Mutating an antibody Fv against DivK

The target is the bacterial polar-differentiation response regulator DivK: MDIFAGGKTTVLVVEDEALLRLVAVGELEDAGMATLEAENGSQALEILGCNRSIDVVFTDIDMPGAINGIELANIVRETYPHMRVIVVSGLSNIENTTLHKAIPFYSKPYDMARIIEQMQAIERIARPQDQTQSDI

The starting antibody, numbered sequentially along each chain, is: VH: QVQLVESGGGVVKPGGSLRVSCVVSGFTVSENGMHWVRQAPGKGLEWVSSIYSGGGYTNYAESVKGRFTISRDNAKNSLYLQMNSLRAEDTAVYYCARLGAPDDDGDYSSPWGQGTLVTVSS VL: QAVVTQPPSVSGAPGQRVIISCTGSGSNNGDLWVVHWYQQLPGTAPKLLIYGNDKRPSGVPDRFSGSKSGTSASLAITGLQAEDEADYYCQSVGVNGAMVFGGGTKLTVL

Predicted structure:
Amino acid sequence: MDIFAGGKTTVLVVEDEALLRLVAVGELEDAGMATLEAENGSQALEILGCNRSIDVVFTDIDMPGAINGIELANIVRETYPHMRVIVVSGLSNIENTTLHKAIPFYSKPYDMARIIEQMQAIERIARPQDQTQSDI
Amino acid sequence: QVQLVESGGGVVKPGGSLRVSCVVSGFTVSENGMHWVRQAPGKGLEWVSSIYSGGGYTNYAESVKGRFTISRDNAKNSLYLQMNSLRAEDTAVYYCARLGAPDDDGDYSSPWGQGTLVTVSS
Amino acid sequence: QAVVTQPPSVSGAPGQRVIISCTGSGSNNGDLWVVHWYQQLPGTAPKLLIYGNDKRPSGVPDRFSGSKSGTSASLAITGLQAEDEADYYCQSVGVNGAMVFGGGTKLTVL
């Protein structure tokens, strides 16, 4: 579907396990979202720097490489303030991590339908159009 | 109550090294992205380096890669910039700052220090 | 890699409106993602004036406003006052999260 028409939420799915990434992408696309994919935090940052249409980063916490999901989530919050970040993990809580407390966290197994509702129902991130409608 | 104080500037010869420091109070360095920004005399602002919260991912301007190293000391709530192989074009006031980012309350702020002068001169 | 360009100077009389532009070029066809604006009064450190394209931090008067459209962003100052005489910088984000400042615009109040 054409993301240039506006109104379609674009999600960057960051997951190193290909089957898990495919399932997540499928569920998001079935809900009417556009998706981009990354296998690790470094690839995610490259995509973010080149793609202004991303509204949400959905990332697994445990990823190999120089940038794990916690680091990615914190970088996105601090660098792209209009963008939402959602983190999933096998951990039952995140109190012993460096994840910023304002970042939504879901433990596995998570209910993707509820995560999608959060992505759709509360729009704290304006569309990449940055002009506010003038009032009367 | 938020305060950033830079120190360690001075005069150094080309090819020399210098470390500048920034002591922070009023917020926790390890929980915030922190940046060095420099300003040559009579010139504009130039981003130098960043260290991000949490795991300490770092980033550098191309002009300083391989010569400068950003770091922090969480116990002292301090930020550092180690500058090696200094050149005349590195002469500037060096600021530590949090660039426009959400604070713990979700409000946006960007506290800057007053800067420390580094002069690279024969 | 992103390049952000500002006019070197603008001027206005007290009470007038001035606009300072910020234009992206280079990577991503020059599209700006997010723009912050900073004011630097003579002899002082920069101060955040506008964040996230168009939002004001607490304590910034509503006569300062920001907007963004694709490759261009603008800072508008209405009701110009003598104390507005300063340098103004836009800041965006380039590739791989690198921070990018515009070259700065000197505002003179006539």
């Amino acid at each position: 579907m054409d993301i240039f028409a506006g109104g379609k939420t674009t999600v960057l799915v960051v997951e190193d396990e290909a089957l898990l990434r495919l399932v997540a992408v499928g569920e998001l696309e079935d809900a009417g979202m556009a998706t981009l994919e990354a296998e690790n935090g470094s690839q995610a940052l490259e995509i973010l720097g080149c793609n202004r249409s991303i509204d949400v980063v959905f990332t697994d916490i445990d990823m190999p490489g120089a940038i794990n999901g916690i680091e990615l989530a914190n970088i996105v919050r601090e660098t792209y303030p209009h963008m939402r970040v959602i983190v999933v993990s096998g951990l039952s809580n995140i109190e012993n991590t460096t994840l910023h407390k304002a970042i939504p966290f879901y433990s596995k197994p998570y209910d993707m339908a509820r995560i999608i509702e959060q992505m759709q129902a509360i729009e704290r991130i304006a569309r990449p159009q940055d002009q506010t409608q003038s009032d009367i | 109550q938020v305060q950033l104080v830079e120190s360690g500037g001075g005069v150094v010869k080309p090819g020399g090294s210098l470390r500048v420091s920034c002591v922070v109070s009023g917020f926790t360095v390890s929980e915030n992205g922190m940046h060095w920004v420099r300003q040559a005399p009579g010139k504009g602002l130039e981003w130098v380096s960043s260290i991000y919260s949490g795991g300490g991912y770092t980033n550098y301007a191309e002009s300083v890669k391989g010569r400068f190293t950003i770091s922090r000391d969480n116990a002292k709530n301090s930020l550092y910039l180690q500058m090696n192989s200094l050149r005349a074009e590195d002469t500037a006031v060096y600021y530590c700052a949090r660039l426009g980012a959400p604070d713990d309350d979700g409000d946006y702020s960007s506290p800057w220090g007053q800067g420390t002068l580094v002069t690279v001169s024969s | 890699q992103a390049v952000v360009t500002q006019p070197p100077s603008v001027s206005g009389a007290p009470g007038q409106r001035v606009i300072i532009s910020c234009t992206g070029s280079g990577s991503n066809n020059g599209d700006l993602w997010v723009v912050h604006w900073y004011q630097q009064l003579p002899g002082t450190a920069p101060k955040l004036l506008i964040y996230g394209n168009d939002k004001r931090p607490s304590g910034v008067p509503d006569r300062f406003s920001g907007s963004k459209s694709g490759t261009s962003a603008s800072l508008a100052i209405t009701g110009l006052q003598a104390e507005d005489e300063a340098d103004y910088y836009c800041q965006s984000v380039g590739v791989n999260g690198a921070m990018v400042f515009g070259g700065g615009t000197k505002l003179t109040v006539l």

The site spans two helical stretches of DivK and their neighbouring loops. The heavy chain starts over target Ile75, Arg77 and Glu78, and the light chain over target Cys50, Arg52 and Tyr80. All structures and binding outcomes here are computed predictions, not assay results. Each trial mutates the incumbent, the best design so far, and is compared with it.

Problem: Comment on whether heavy-chain N32V, Y52R, P102W and D103E favour or disfavour binding.

Solution: They strongly disfavour predicted binding. No reliable pose emerges, so the culprit is unclear. Heavy-chain Tyr52 normally rests on target Ile75, a greasy surface that may suit arginine poorly, while the CDR-H3 mutations add bulk near target Arg77.

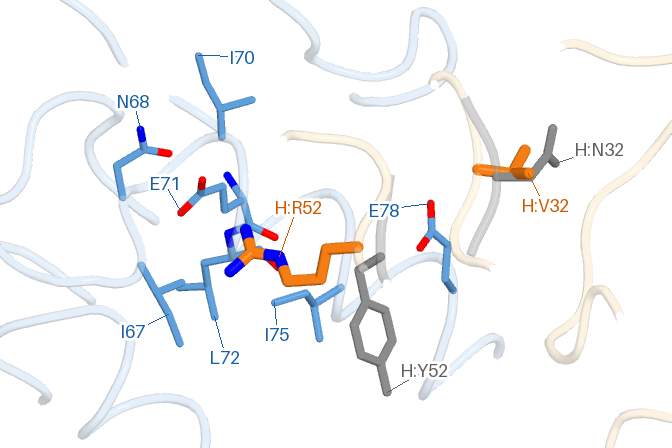
Heavy-chain Y52R and N32V on the incumbent's pose near target Ile75 and Glu78, with old side chains gray, new ones orange and the target blue. Here and below, any dashes link polar atoms that lie close in one sampled model; the text counts only contacts that most of the models share.

Problem: With heavy-chain G54D and Y108F, is binding tightened or loosened?

Solution: Greatly loosened, by the look of the prediction. The complex cannot be placed reliably. Heavy-chain Gly54 grazes target Asn74 and Thr98, where a side chain may fit awkwardly. Phenylalanine keeps the ring that heavy-chain Tyr108 lays on target Pro81, but lacks its hydroxyl.

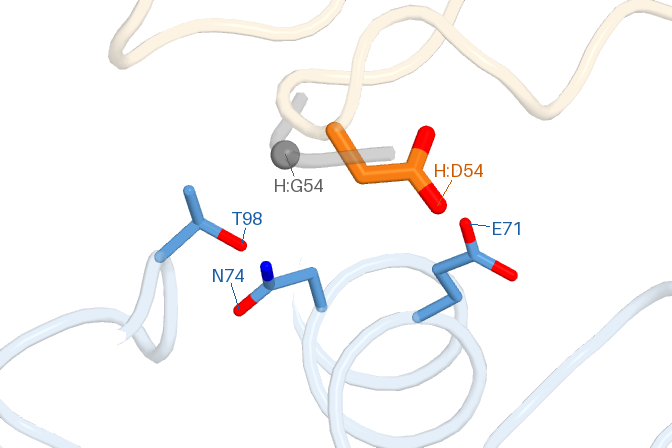
Heavy-chain G54D on the incumbent's pose, with target Glu71, Asn74 and Thr98.

Problem: Can heavy-chain G33M and S53T with light-chain D31N and G94S be regarded as beneficial?

Solution: No, they are predicted to be highly detrimental. No dependable pose remains. Heavy-chain Gly33 and Ser53 both hydrogen-bond to target Glu78, and larger residues may crowd it. Neutralising light-chain Asp31 also forfeits its salt bridge with target Arg52.

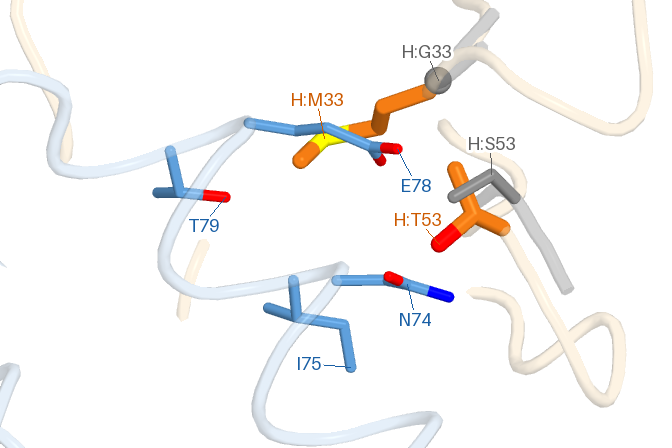
Heavy-chain S53T and G33M on the incumbent's pose, with target Asn74, Ile75 and Glu78.

Problem: Does the variant with heavy-chain N32Y and P102R and light-chain W33P and N53W bind better or worse?

Solution: Better; predicted binding improves, and it becomes the incumbent. In CDR-L1, Pro33 trades tryptophan's broad contact for a compact fit against target Gly49 and Tyr80. In CDR-L2, the new Trp53 reaches target Arg52 and His82, both good partners for an aromatic ring.

Heavy-chain Tyr32 still only brushes target Glu78, and heavy-chain Arg102 bonds through its backbone to target Arg77, though close to the like charge of target Arg84. Heavy-chain Gly55 and Tyr108 gain hydrogen bonds as Ser53 loses its own. No single mutation can take the credit.

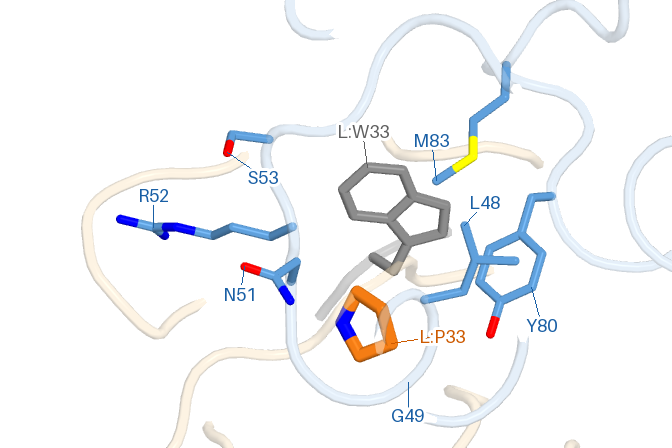
Light-chain W33P with target Gly49, Arg52, Tyr80 and Met83.

Problem: Do heavy-chain G33N, G55K and R102P with light-chain A98N tend to improve or spoil binding?

Solution: They are predicted to spoil it badly. The pose becomes uncertain. Heavy-chain Gly33 and Gly55 use their backbones to bond to target Glu78 and Glu71, respectively, and side chains might obstruct that close approach.

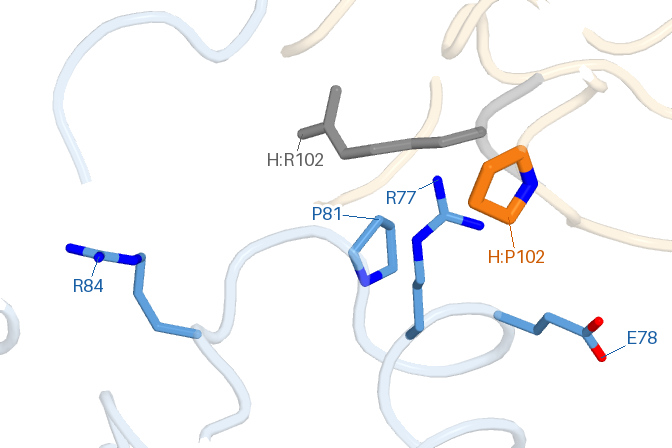
Heavy-chain R102P with target Arg77, Glu78 and Arg84.

Problem: Comment on whether heavy-chain D103Q and light-chain P33L favour or disfavour binding.

Solution: They do neither in the prediction, so the incumbent stays. Light-chain Leu33 keeps the packing on target Gly49 and Tyr80 and adds Arg52, while heavy-chain Gln103 gives up a marginal contact. The pose shifts, restoring a heavy-chain Ser53 bond but losing those of Gly55 and Tyr108. The changes may cancel.

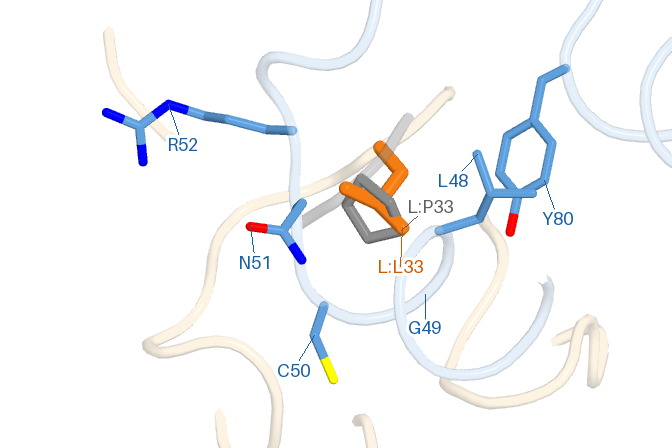
Light-chain P33L with target Gly49, Arg52 and Tyr80.

Problem: With heavy-chain E31R and light-chain H36L, is binding tightened or loosened?

Solution: Sharply loosened, according to the model. No credible pose is found. Light-chain His36 hydrogen-bonds to the backbone of target Thr79 and leans on Pro81; leucine could pack but cannot make that bond. The heavy-chain charge reversal, at the edge of the interface, may also contribute.

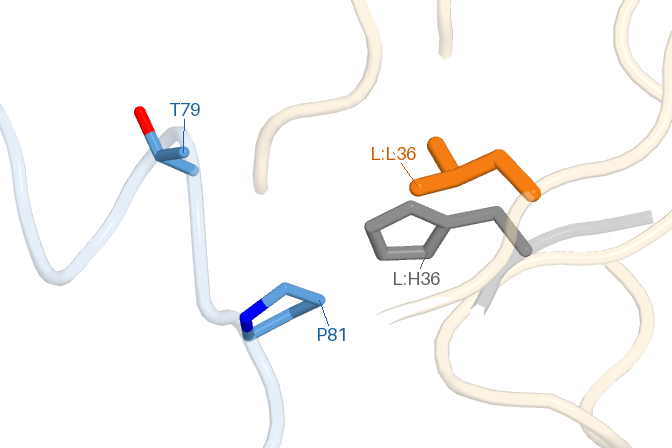
Light-chain H36L with target Thr79 and Pro81.

Problem: Can heavy-chain Y52T and G54F be regarded as beneficial?

Solution: No, the pair is predicted to be detrimental. In CDR-H2, Thr52 still touches target Ile75 and adds a hydrogen bond to Glu71, while Phe54 packs on target Thr98. However, heavy-chain Gly55 loses its bond to target Glu71. The new contacts perhaps fail to repay a disturbed loop and the lost tyrosine ring.

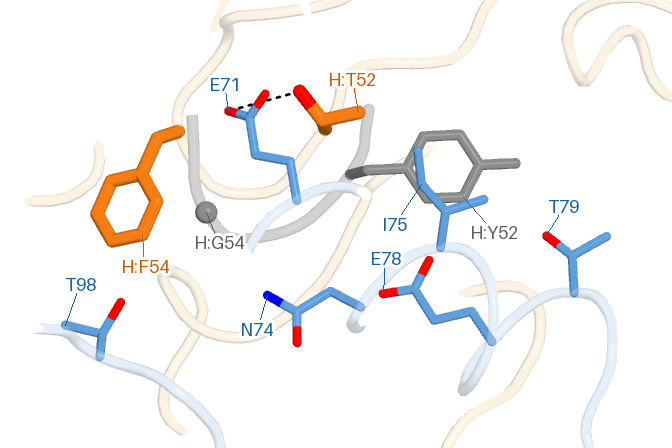
Heavy-chain G54F and Y52T with target Glu71, Ile75 and Thr98.

Problem: Does the variant with heavy-chain Y57G and R102K and light-chain L32T and P33E bind better or worse?

Solution: Much worse; predicted binding drops steeply. The pose is unresolved. Glycine strips away the heavy-chain Tyr57 ring covering target Leu45, Ile67 and Ile75, a plausible cause. Light-chain Glu33 also brings charge where proline offers a nonpolar face to target Tyr80.

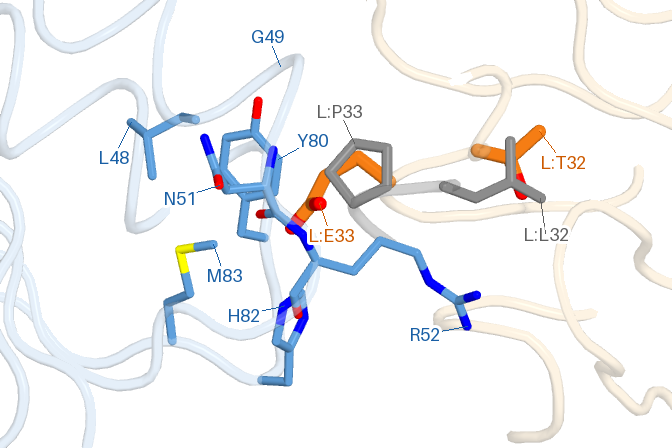
Light-chain P33E and L32T with target Gly49, Arg52 and Tyr80.

Problem: Do heavy-chain G106E and light-chain V95P tend to improve or spoil binding?

Solution: They tend to improve predicted binding, and both are carried forward. Direct contacts explain little: heavy-chain Glu106 makes no lasting contact, and light-chain Pro95 only skims target Gly49. Proline may stiffen CDR-L3. Elsewhere, heavy-chain Tyr52 packs on target Glu78 and heavy-chain Ser53 bonds to it again, while heavy-chain Gly55 and Tyr108 lose their bonds.

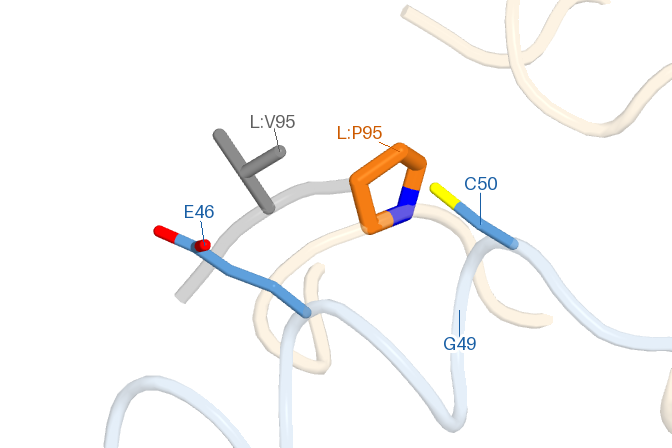
Light-chain V95P with target Glu46, Gly49 and Cys50.

Problem: Comment on whether heavy-chain R102P and light-chain G97N favour or disfavour binding.

Solution: They favour predicted binding, giving a new incumbent. Heavy-chain Pro102 bonds to target Arg77 through its backbone, without arginine's like charge, and light-chain Asn97 gains packing on target Leu45. The pose shifts: heavy-chain Ala101 packs on target Glu78 and bonds to it backbone to backbone, while heavy-chain Ser53 switches to target Asn74.

Relieved repulsion may help, but context matters, since arginine arrived in an improved variant and R102P has also appeared in a poor one.

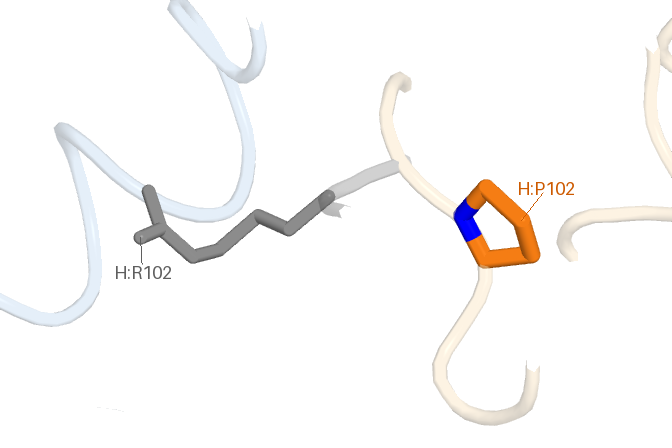
Heavy-chain R102P, with the earlier binder laid onto the new pose and no target residue near enough to draw.

Problem: With heavy-chain A101L and light-chain G52F, is binding tightened or loosened?

Solution: Loosened a great deal, the model suggests. Neither new residue holds a contact. Heavy-chain Ala101 fits against target Glu78 and Pro81, and light-chain Gly52 lies near target Pro81 and His82, so added bulk probably forces the shift in pose. Heavy-chain bonds to target Asn74, Arg77 and His100 disappear too.

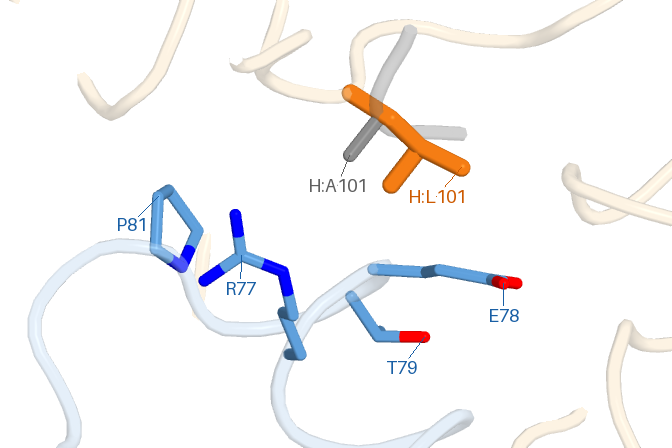
Heavy-chain A101L with target Arg77, Glu78 and Pro81.

Problem: Can heavy-chain G55D, G56R and D103E with light-chain G52K be regarded as beneficial?

Solution: No, they are expected to be severely detrimental. No trustworthy pose forms. Three glycines bordering the target gain charged side chains, and heavy-chain Asp55 might repel target Glu71. Lengthening heavy-chain Asp103 could also upset its bond to target His100.

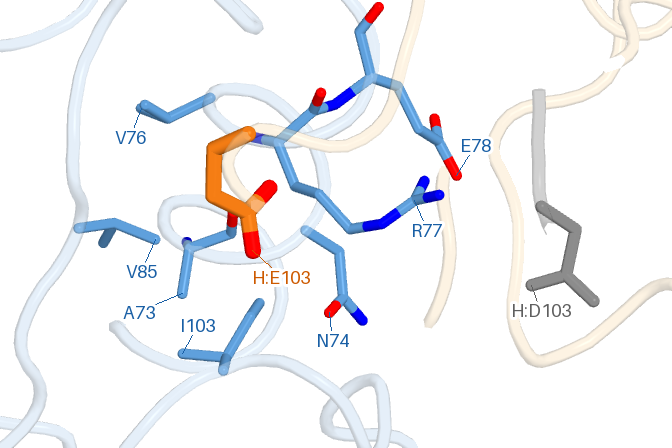
Heavy-chain D103E on the incumbent's pose, with target Asn74, Arg77 and Glu78.

Problem: Does the heavy-chain E31L and G33Q variant bind better or worse?

Solution: Far worse; predicted binding falls heavily. The antibody docks differently, with these CDR-H1 residues leaving target Glu78 for target Asn51, Arg52 and Ser53. This fits the idea that heavy-chain position 33 has no room for a side chain, although G33Q is not tested alone.

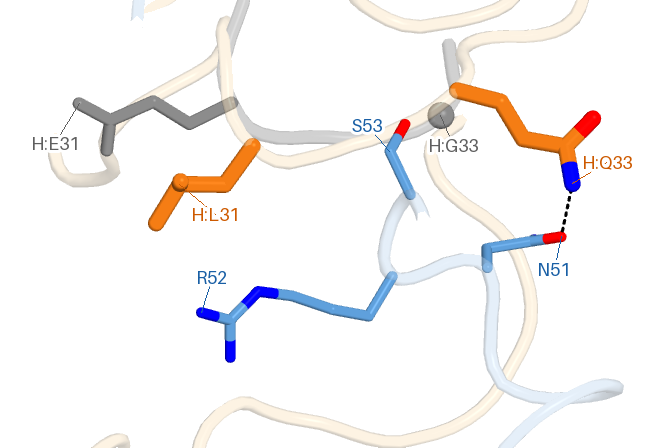
Heavy-chain G33Q and E31L with target Asn51, Arg52 and Ser53, the earlier binder laid onto the new pose.

Problem: Do light-chain P33H and N97G tend to improve or spoil binding?

Solution: They spoil predicted binding considerably. Light-chain His33 bonds to the backbone of target Gly49 and packs on Cys50, but abandons Tyr80. Light-chain Gly97 loses target Leu45, and light-chain Asn28 loses its hold on target Cys50. One new hydrogen bond apparently cannot offset these losses.

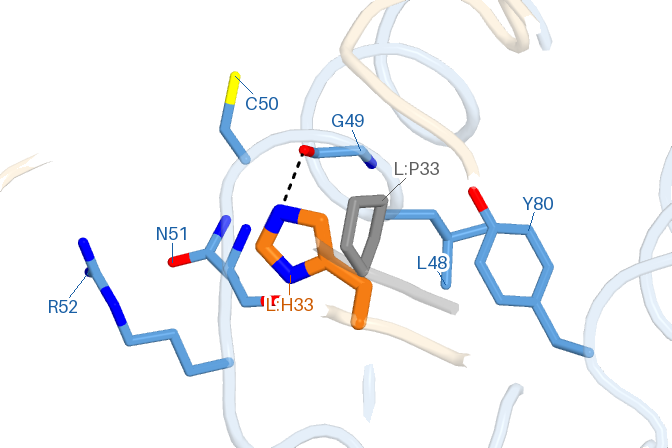
Light-chain P33H with target Gly49, Cys50 and Tyr80.

The best design carries heavy-chain N32Y and G106E and light-chain W33P, N53W, V95P and G97N, with heavy-chain Pro102 restored. It has a confidently modelled interface and is predicted to bind far better than the start: VH: QVQLVESGGGVVKPGGSLRVSCVVSGFTVSEYGMHWVRQAPGKGLEWVSSIYSGGGYTNYAESVKGRFTISRDNAKNSLYLQMNSLRAEDTAVYYCARLGAPDDDEDYSSPWGQGTLVTVSS VL: QAVVTQPPSVSGAPGQRVIISCTGSGSNNGDLPVVHWYQQLPGTAPKLLIYGWDKRPSGVPDRFSGSKSGTSASLAITGLQAEDEADYYCQSVGPNNAMVFGGGTKLTVL

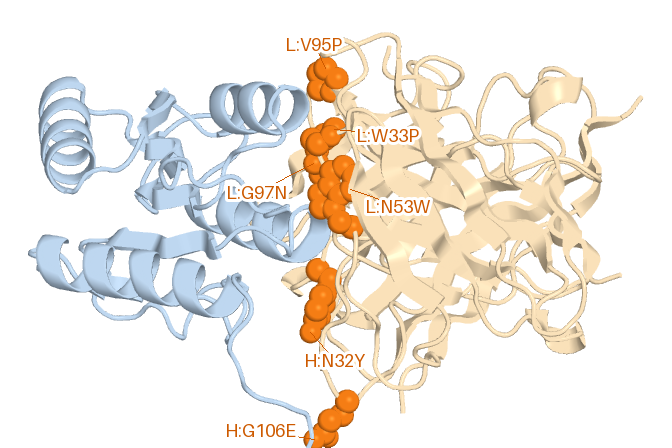
The final complex, with the target pale blue, the binder pale orange and side chains that differ from the start as orange spheres.

What does DivK want from a binder? Because mutations come in groups, individual preferences remain inferences. On the heavy chain, the predictions favour small Gly33 and Ala101, whose backbones reach target Glu78, and Pro102 at target Arg77. Aromatic Tyr52 and Tyr57 cover target Ile75, Leu45 and Ile67, while short, polar Ser53 and Asp103 bond to target Asn74 and His100.

On the light chain, they favour acidic Asp31 facing target Arg52, nonpolar proline or leucine at position 33 against target Tyr80, and aromatic Trp53 on target His82. His36 and Asn28 supply hydrogen bonds to the target backbone, and Asn97 reaches target Leu45.

The predictions discourage removing the heavy-chain tyrosine rings, enlarging heavy-chain Ala101, and adding side chains at heavy-chain Gly33, Gly54 and Gly55 or light-chain Gly52.